# Designing a minibinder against a HigB family toxin

An arginine stands out from a helix of the target, a type II toxin-antitoxin system HigB family toxin from Hymenobacter. It offers a binder two kinds of chemistry: a charged tip for salt bridges and hydrogen bonds, and a long hydrocarbon stem for nonpolar contact.

Target sequence: MNVLKQKTIRDYAIEHQDVAKEIWEVYKDMKAASWSNAADVKAYDPSATHVGNNRWVFNLLRNRYRLIVKVDYSKLPEFTGQIFIRFIGTHAEYDRISDISNL

Starting minibinder, 63 residues: MSREMRRDLRINRKMAKNPLFVDMAEFEVEELMDENKGDKEVMRALKKLRKFVKKMKRRFASQ

Folding the sequences together gives this model.
Amino acid sequence: MNVLKQKTIRDYAIEHQDVAKEIWEVYKDMKAASWSNAADVKAYDPSATHVGNNRWVFNLLRNRYRLIVKVDYSKLPEFTGQIFIRFIGTHAEYDRISDISNL
Amino acid sequence: MSREMRRDLRINRKMAKNPLFVDMAEFEVEELMDENKGDKEVMRALKKLRKFVKKMKRRFASQ
């Protein structure tokens, strides 16, 4: 799928080297993915959480970091799909988000 | 060359010097090259950076 705003997670990985390897792995997985629906996201990561408006929350480095993406699902062959990076941060920063479904 | 492009070149050169980031730098350089095929100045800089990234990747693999 096409991953938009990937520089956000690149820059985060540089500043948070403990999670850098996991950020890189999830980025590669998203680039290679063709998620057509919510079930495909859950098959990729059973711990991923849908929080409304096609926003999905991933846990990185156990529960220390949260990644929120918006998924425009794939409809092959016409549309490869998009994954839009909306947020990356600690679980404490995530807990302070007031309108998560509209990120 | 734009300020954003100069920043991306600088960041990816720093990343290439670190084993944690060298593969990410290689990937980003290849994407930037695809996006900038029509800009000869930018492509010259990106080809030079790609050569450096591959050199660093080989160096890390031999350690």

That arginine is the target's Arg10. In the starting design, the binder's Asp8 and Glu28 pair with its charge, while Ile11, Met15 and Met24 lie against it. The binder's loop places Phe21 on a patch around the target's Ile14, and its second helix runs past the target's Trp24, Tyr27 and Lys31.

All structures and binding outcomes described here come from computation, not from measurement. Each variant is made from, and compared with, the best design so far, called the reference.

## 1. Met24Tyr

Problem: What happens when Met24Tyr puts an aromatic ring in the binder's second helix?

Solution: The variant is a poorer predicted binder. Met24 fits against the target's Arg10 and Trp24, whereas the tyrosine version cannot be placed reliably on the target. A flexible methionine may suit the space between these large side chains better than a rigid ring does.

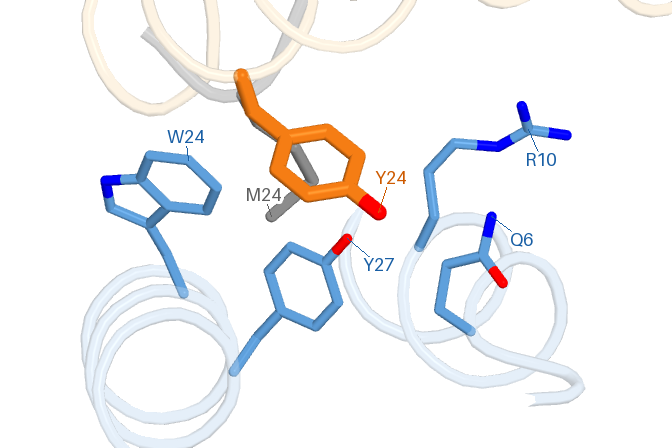
Met24Tyr, with the old side chain in gray, the new one in orange, and the target's Gln6, Arg10, Trp24 and Tyr27 in blue. Here and below, any dashes link polar atoms that lie close in one sampled model; the description keeps to bonds found in a majority of the models.

## 2. Asp23Glu

Problem: Asp23Glu lengthens an acidic side chain in the binder's second helix by one carbon. How does it fare?

Solution: Predicted binding is weaker. Asp23 rests against the target's Trp24, and with glutamate the binding arrangement becomes uncertain. Since the charge is unchanged, the extra reach or flexibility is the likelier cause.

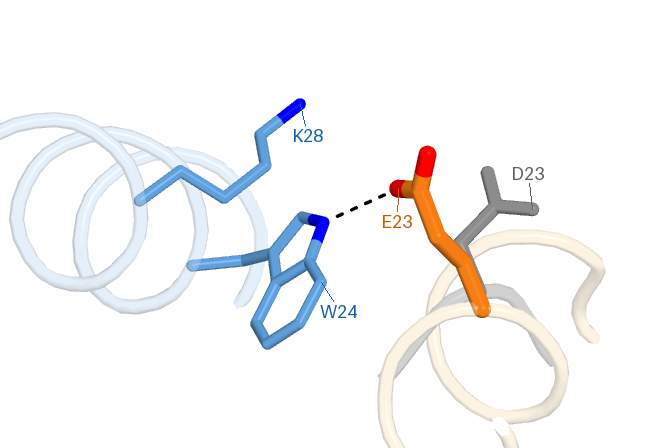
Asp23Glu beside the target's Trp24 and Lys28.

## 3. Ile11Glu

Problem: What is the effect of Ile11Glu, which adds a negative charge to the binder's first helix?

Solution: This variant underperforms in silico. Ile11 leans on the target's Arg10. Glutamate could in principle pair with that arginine, but no dependable complex emerges. The position may need nonpolar contact, and the target's nearby Asp11 could also repel an acid.

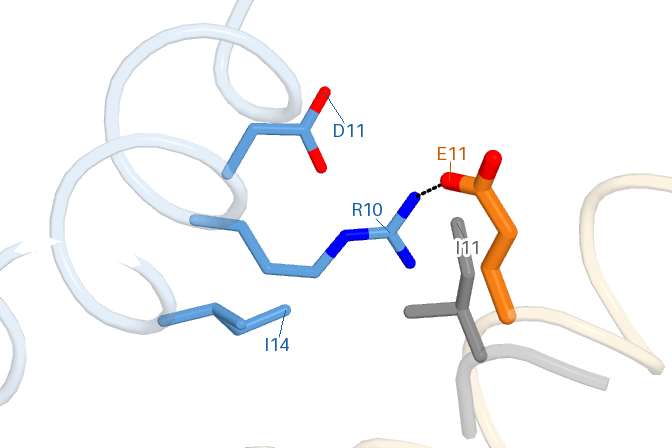
Ile11Glu with the target's Arg10, Asp11 and Ile14.

## 4. Asp23Ile

Problem: Asp23Ile exchanges an acid in the binder's second helix for a branched hydrocarbon. What follows?

Solution: The variant is far less likely to bind, by the model. Aspartate's neighbor, the target's Trp24, might seem a natural partner for isoleucine, yet the binder finds no clear position. Polarity may matter here, and branching next to the backbone may also disturb the start of the helix.

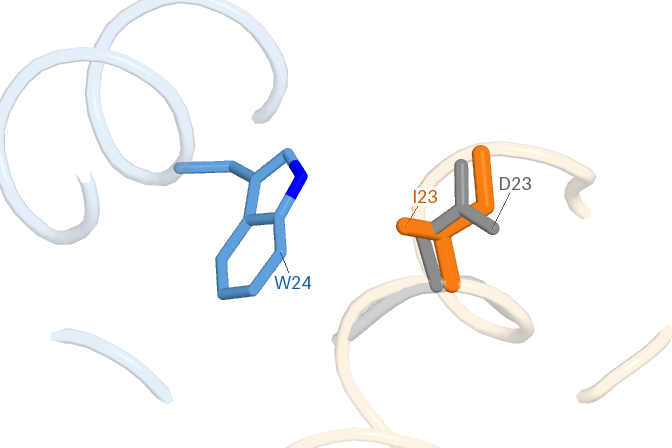
Asp23Ile near the target's Trp24, with the variant laid onto the reference's pose.

## 5. Leu20Val

Problem: How does the design respond when Leu20Val shortens a side chain in the binder's loop?

Solution: The substitution is predicted to weaken binding. Leu20 only grazes the target's Gln17, and the valine variant has no trustworthy placement. So faint a contact does not explain the loss, though an effect on loop shape is possible.

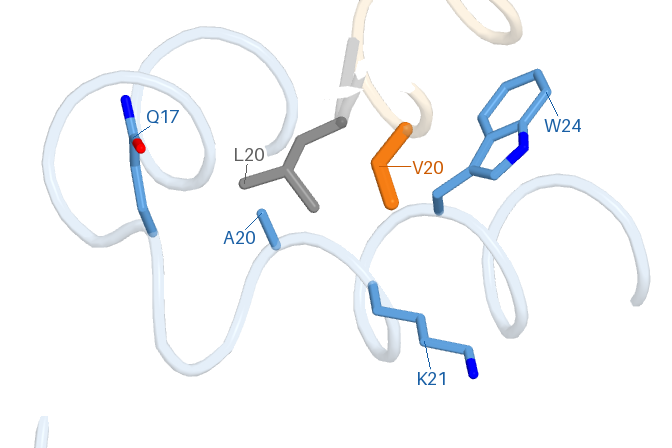
Leu20Val with the target's Gln17, Ala20, Lys21 and Trp24.

## 6. Ile11Trp

Problem: Ile11Trp brings the largest side chain into the binder's first helix. What is the result?

Solution: Predicted binding is much weaker. Isoleucine's contact with the target's Arg10 gives way to an unresolved interface. Tryptophan is largely nonpolar too, so its bulk and shape are the probable difficulty.

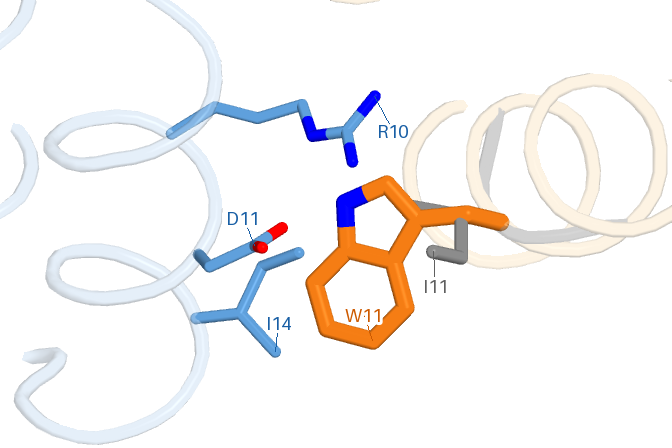
Ile11Trp, overlaid on the reference's pose, with the target's Arg10, Asp11 and Ile14.

## 7. Met56Leu

Problem: What comes of Met56Leu, an exchange of nonpolar residues in the binder's third helix?

Solution: It gives a poorer predicted binder. Met56 has no lasting contact with the target, yet leucine leaves the complex ill defined. Interface contacts offer no explanation, although the binder's internal packing might be affected.

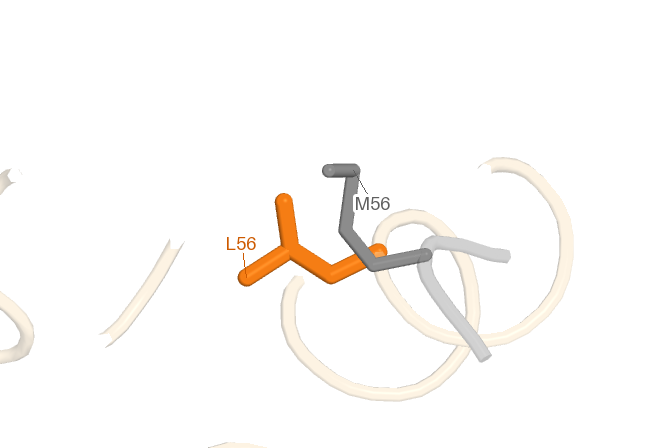
Met56Leu, with no target residue close enough to be drawn.

## 8. Asp23Leu

Problem: Asp23Leu gives the binder's second helix a nonpolar residue that favors helices. How does it compare with the reference?

Solution: It underperforms by a wide margin in silico. Aspartate touches the target's Trp24, while leucine yields no credible bound structure. Because leucine and isoleucine both fare so poorly, losing the acid looks more important than where the side chain branches.

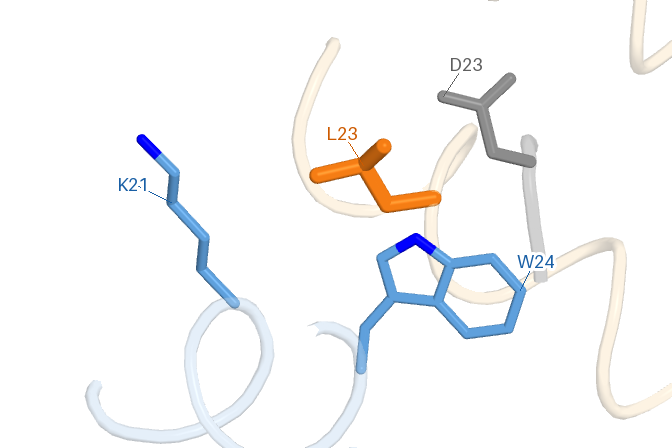
Asp23Leu beside the target's Lys21 and Trp24.

## 9. Glu4Gln

Problem: Glu4Gln turns an acid into an amide early in the binder's first helix. What does the model predict?

Solution: The variant is less likely to bind, by the model. Glu4 holds no steady partner in the reference, and the glutamine version docks uncertainly, so direct contacts leave the result unexplained. A looser attraction to the target's nearby Lys7 may be lost.

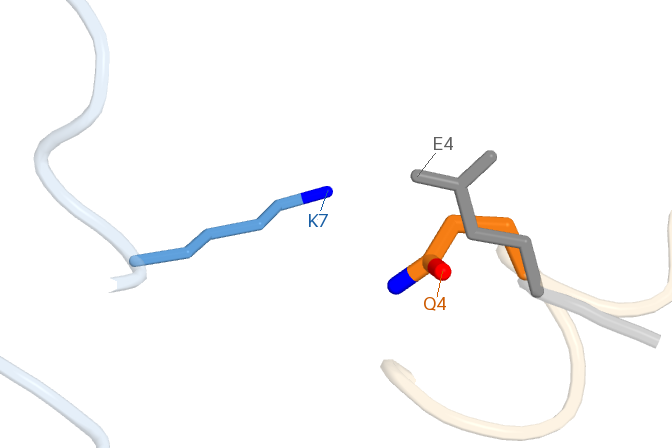
Glu4Gln near the target's Lys7.

## 10. Leu20Ala

Problem: What happens when Leu20Ala trims a side chain in the binder's loop to a methyl group?

Solution: Predicted binding weakens. Leucine's light touch on the target's Gln17 is replaced by a complex too uncertain to interpret. Together with valine, this suggests that the loop benefits from leucine's full length.

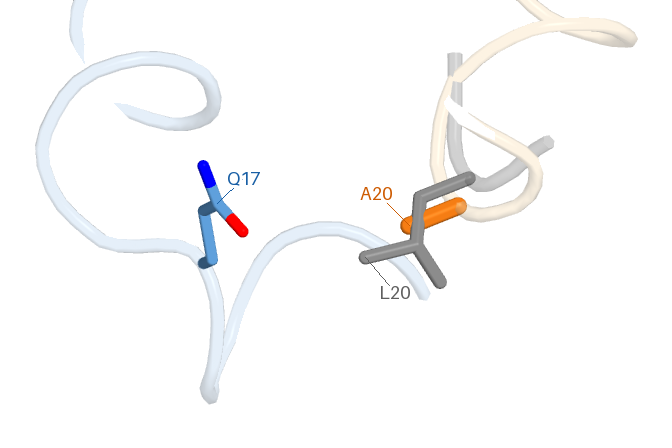
Leu20Ala beside the target's Gln17.

## 11. Arg50Lys

Problem: Arg50Lys swaps one positive residue for another in the binder's third helix. How does it fare?

Solution: The variant is a better predicted binder. Neither arginine nor lysine keeps up a contact with the target, so the interface does not account for the gain. Lys50 is carried forward, and this variant replaces the starting design as the reference.

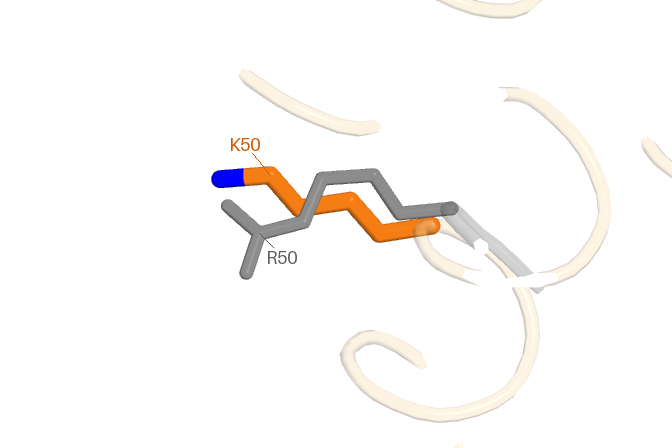
Arg50Lys, with no target residue near enough to appear.

## 12. Phe21Leu

Problem: What is the effect of Phe21Leu, which replaces a ring in the binder's loop with a smaller nonpolar group?

Solution: It is predicted to weaken binding greatly. Phe21 spreads across the target's Ala13, Ile14, Gln17 and Ala20, and with leucine the binder has no settled position. This reference appears to depend on the ring's broad coverage.

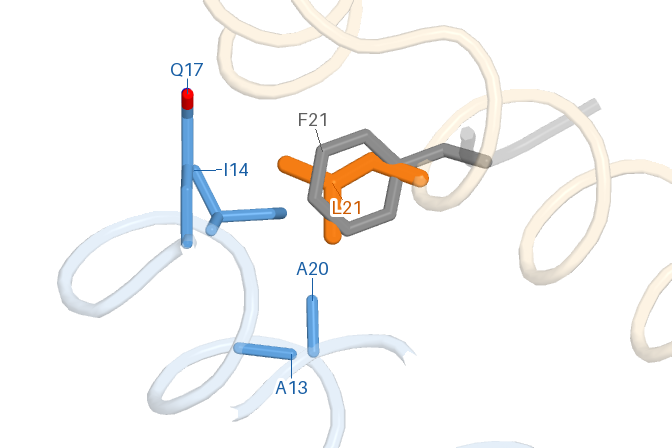
Phe21Leu with the target's Ala13, Ile14, Gln17 and Ala20.

## 13. Asn12Tyr

Problem: Asn12Tyr replaces a small amide in the binder's first helix with a phenol ring. What follows?

Solution: The variant outperforms the reference in silico. Asn12 scarcely reaches the target's Arg10, whereas Tyr12 both lies against it and forms a hydrogen bond to it. A ring bearing a hydroxyl suits arginine's mixed chemistry, which plausibly explains the gain.

Other contacts shift as well. The binder's Glu28 gives up its salt bridge and packing with Arg10 to rest against the target's Tyr27 and hydrogen bond with it. The binder's Arg7 loses a salt bridge to the target's Asp11. Tyr12 joins Lys50 in the reference.

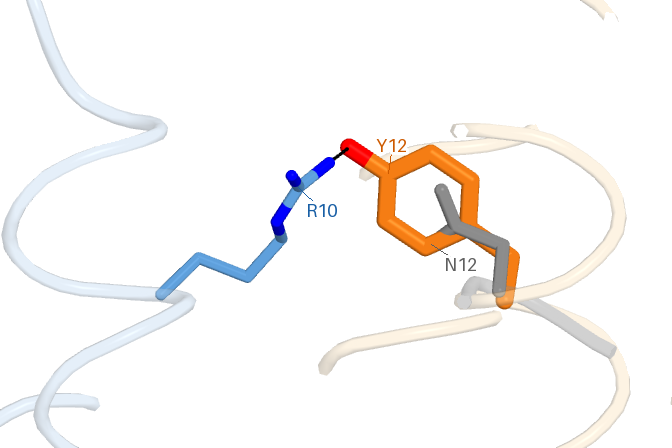
Asn12Tyr beside the target's Arg10.

## 14. Ile11Thr

Problem: Ile11Thr keeps a branched side chain in the binder's first helix but makes it smaller and polar. What is the result?

Solution: Predicted binding is weaker. Threonine still sits against the target's Arg10, as isoleucine does, but offers less nonpolar surface. Taken with glutamate and tryptophan, this points to a preference for a medium-sized hydrocarbon.

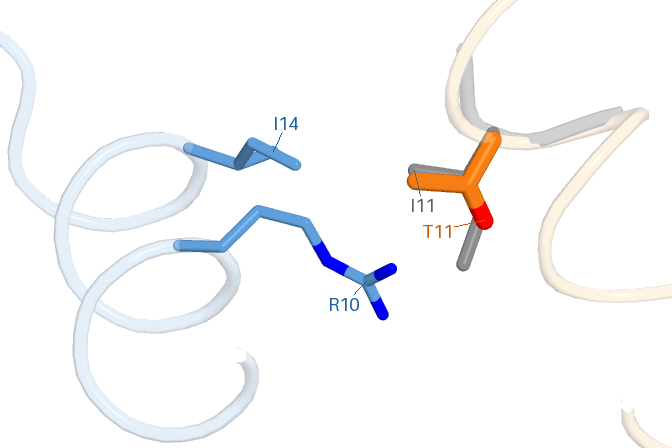
Ile11Thr with the target's Arg10 and Ile14.

## 15. Phe21Leu

Problem: How does Phe21Leu fare in the binder's loop when the reference carries Tyr12?

Solution: The variant is a far better predicted binder. Leu21 keeps phenylalanine's contacts with the target's Ala13 and Ile14 but lets go of Gln17 and Ala20. The binder's Leu20 also leaves Gln17, which now forms a hydrogen bond with the binder's Asn18. Farther away, the binder's Glu28 gains a hydrogen bond to the target's Gln6.

Only Asn12Tyr separates this variant from variant 12, so the reversal depends on that substitution. Perhaps tyrosine anchors the binder well enough for the loop to trade ring coverage for a polar contact. Leu21 is kept in the new reference.

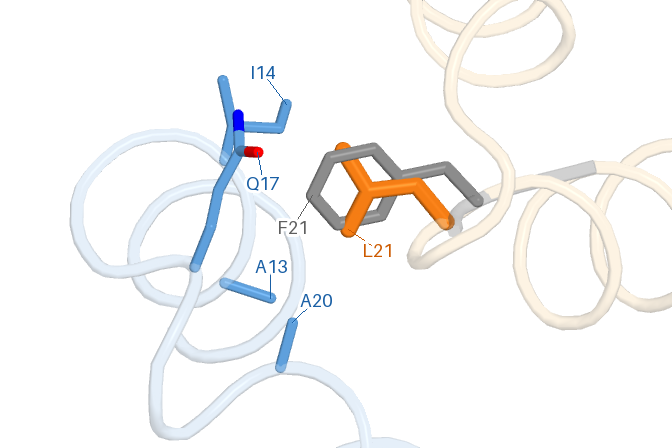
Phe21Leu among the target's Ala13, Ile14, Gln17 and Ala20.

## 16. Arg7Gln

Problem: What comes of Arg7Gln, which removes a positive charge from the binder's first helix?

Solution: Predicted binding is about the same. Arg7 sits close to the like charge of the target's Arg10, while glutamine has no persistent target contact. Any repulsion relieved seems small or is offset elsewhere. The reference keeps Arg7.

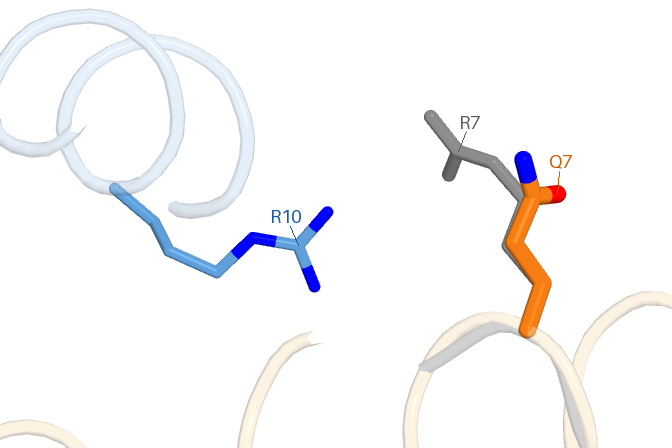
Arg7Gln near the target's Arg10.

## 17. Phe27Glu

Problem: Phe27Glu replaces an aromatic residue in the binder's second helix with an acid. What does the model predict?

Solution: Binding is much less likely, by the model. Phe27 nestles against the target's Trp24, Tyr27 and Lys31, and the glutamate variant cannot be positioned with confidence. A possible charge pair with Lys31 apparently cannot replace a ring on this aromatic surface.

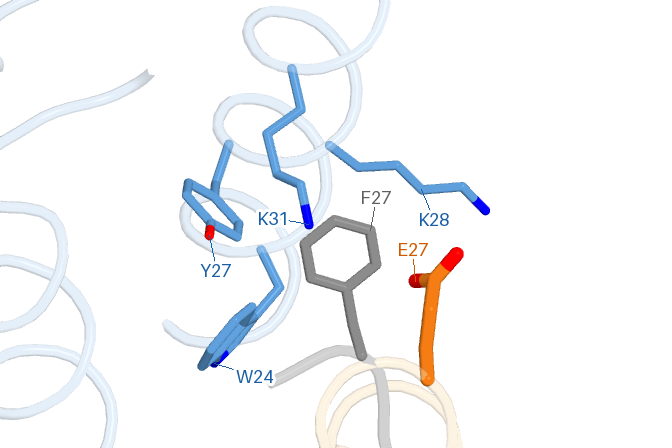
Phe27Glu with the target's Trp24, Tyr27, Lys28 and Lys31.

## 18. Asp23Glu

Problem: How does Asp23Glu fare in the second helix now that the binder carries Tyr12, Leu21 and Lys50?

Solution: It again underperforms in silico, and Asp23 stays. Glutamate retains the packing against the target's Trp24 and even adds a hydrogen bond to it, so the contacts alone do not explain the loss. Holding the longer side chain in place may cost more than the bond returns.

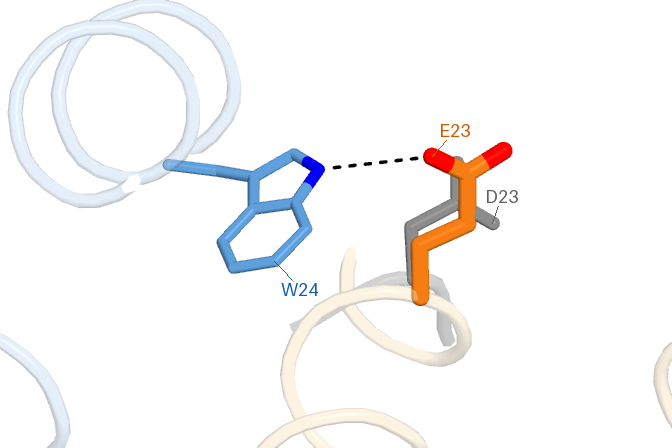
Asp23Glu beside the target's Trp24.

## The resulting design

The best design overall is variant 15, which combines Asn12Tyr, Phe21Leu and Arg50Lys. It is a far better predicted binder than the starting design, and its interface is modelled with confidence.

Final sequence: MSREMRRDLRIYRKMAKNPLLVDMAEFEVEELMDENKGDKEVMRALKKLKKFVKKMKRRFASQ

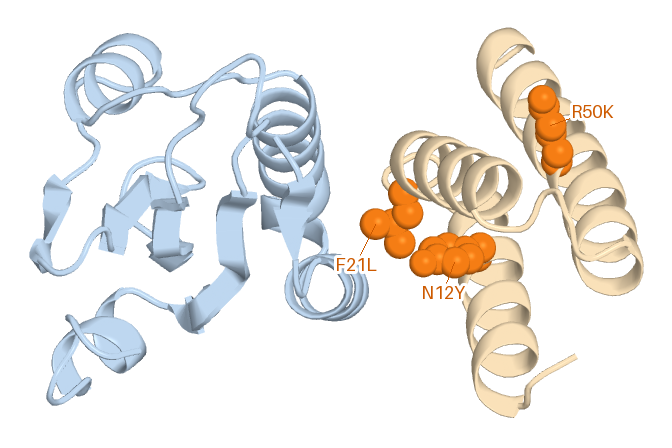
The whole final complex, with the target in pale blue, the binder in pale orange, and the side chains that differ from the start as orange spheres.

## What this target wants from a binder

Around the target's Arg10, the predictions favor both polar and nonpolar partners. The binder's Asp8 supplies a salt bridge, Tyr12 a ring and a hydrogen bond, and Ile11, Met15 and Met24 nonpolar packing. Beside them, the binder's Glu4 and Asp8 pair with the target's Lys7.

At the target's Trp24, Tyr27 and Lys31, the predictions favor a binder with an aromatic ring at position 27, a flexible methionine at 24 and a short acid at 23. The binder's Glu31 pairs with Lys31, and its Glu28 forms hydrogen bonds to the target's Gln6 and Tyr27, though neither acid is tested by substitution.

In the binder's loop, the favored arrangement has Leu21 on the target's Ala13 and Ile14, Asn18 bonded to the target's Gln17, and Leu20 against the target's Lys21. Leucine is preferred at 21 only with Tyr12 present, and phenylalanine otherwise. Away from the interface, the binder's Lys50 and Met56 are favored for reasons the contacts do not reveal.

The predictions argue against a binder with a polar or very bulky residue at position 11, a shorter side chain at 20, a longer or nonpolar one at 23, tyrosine at 24, glutamine at 4, or an acid in place of the ring at 27.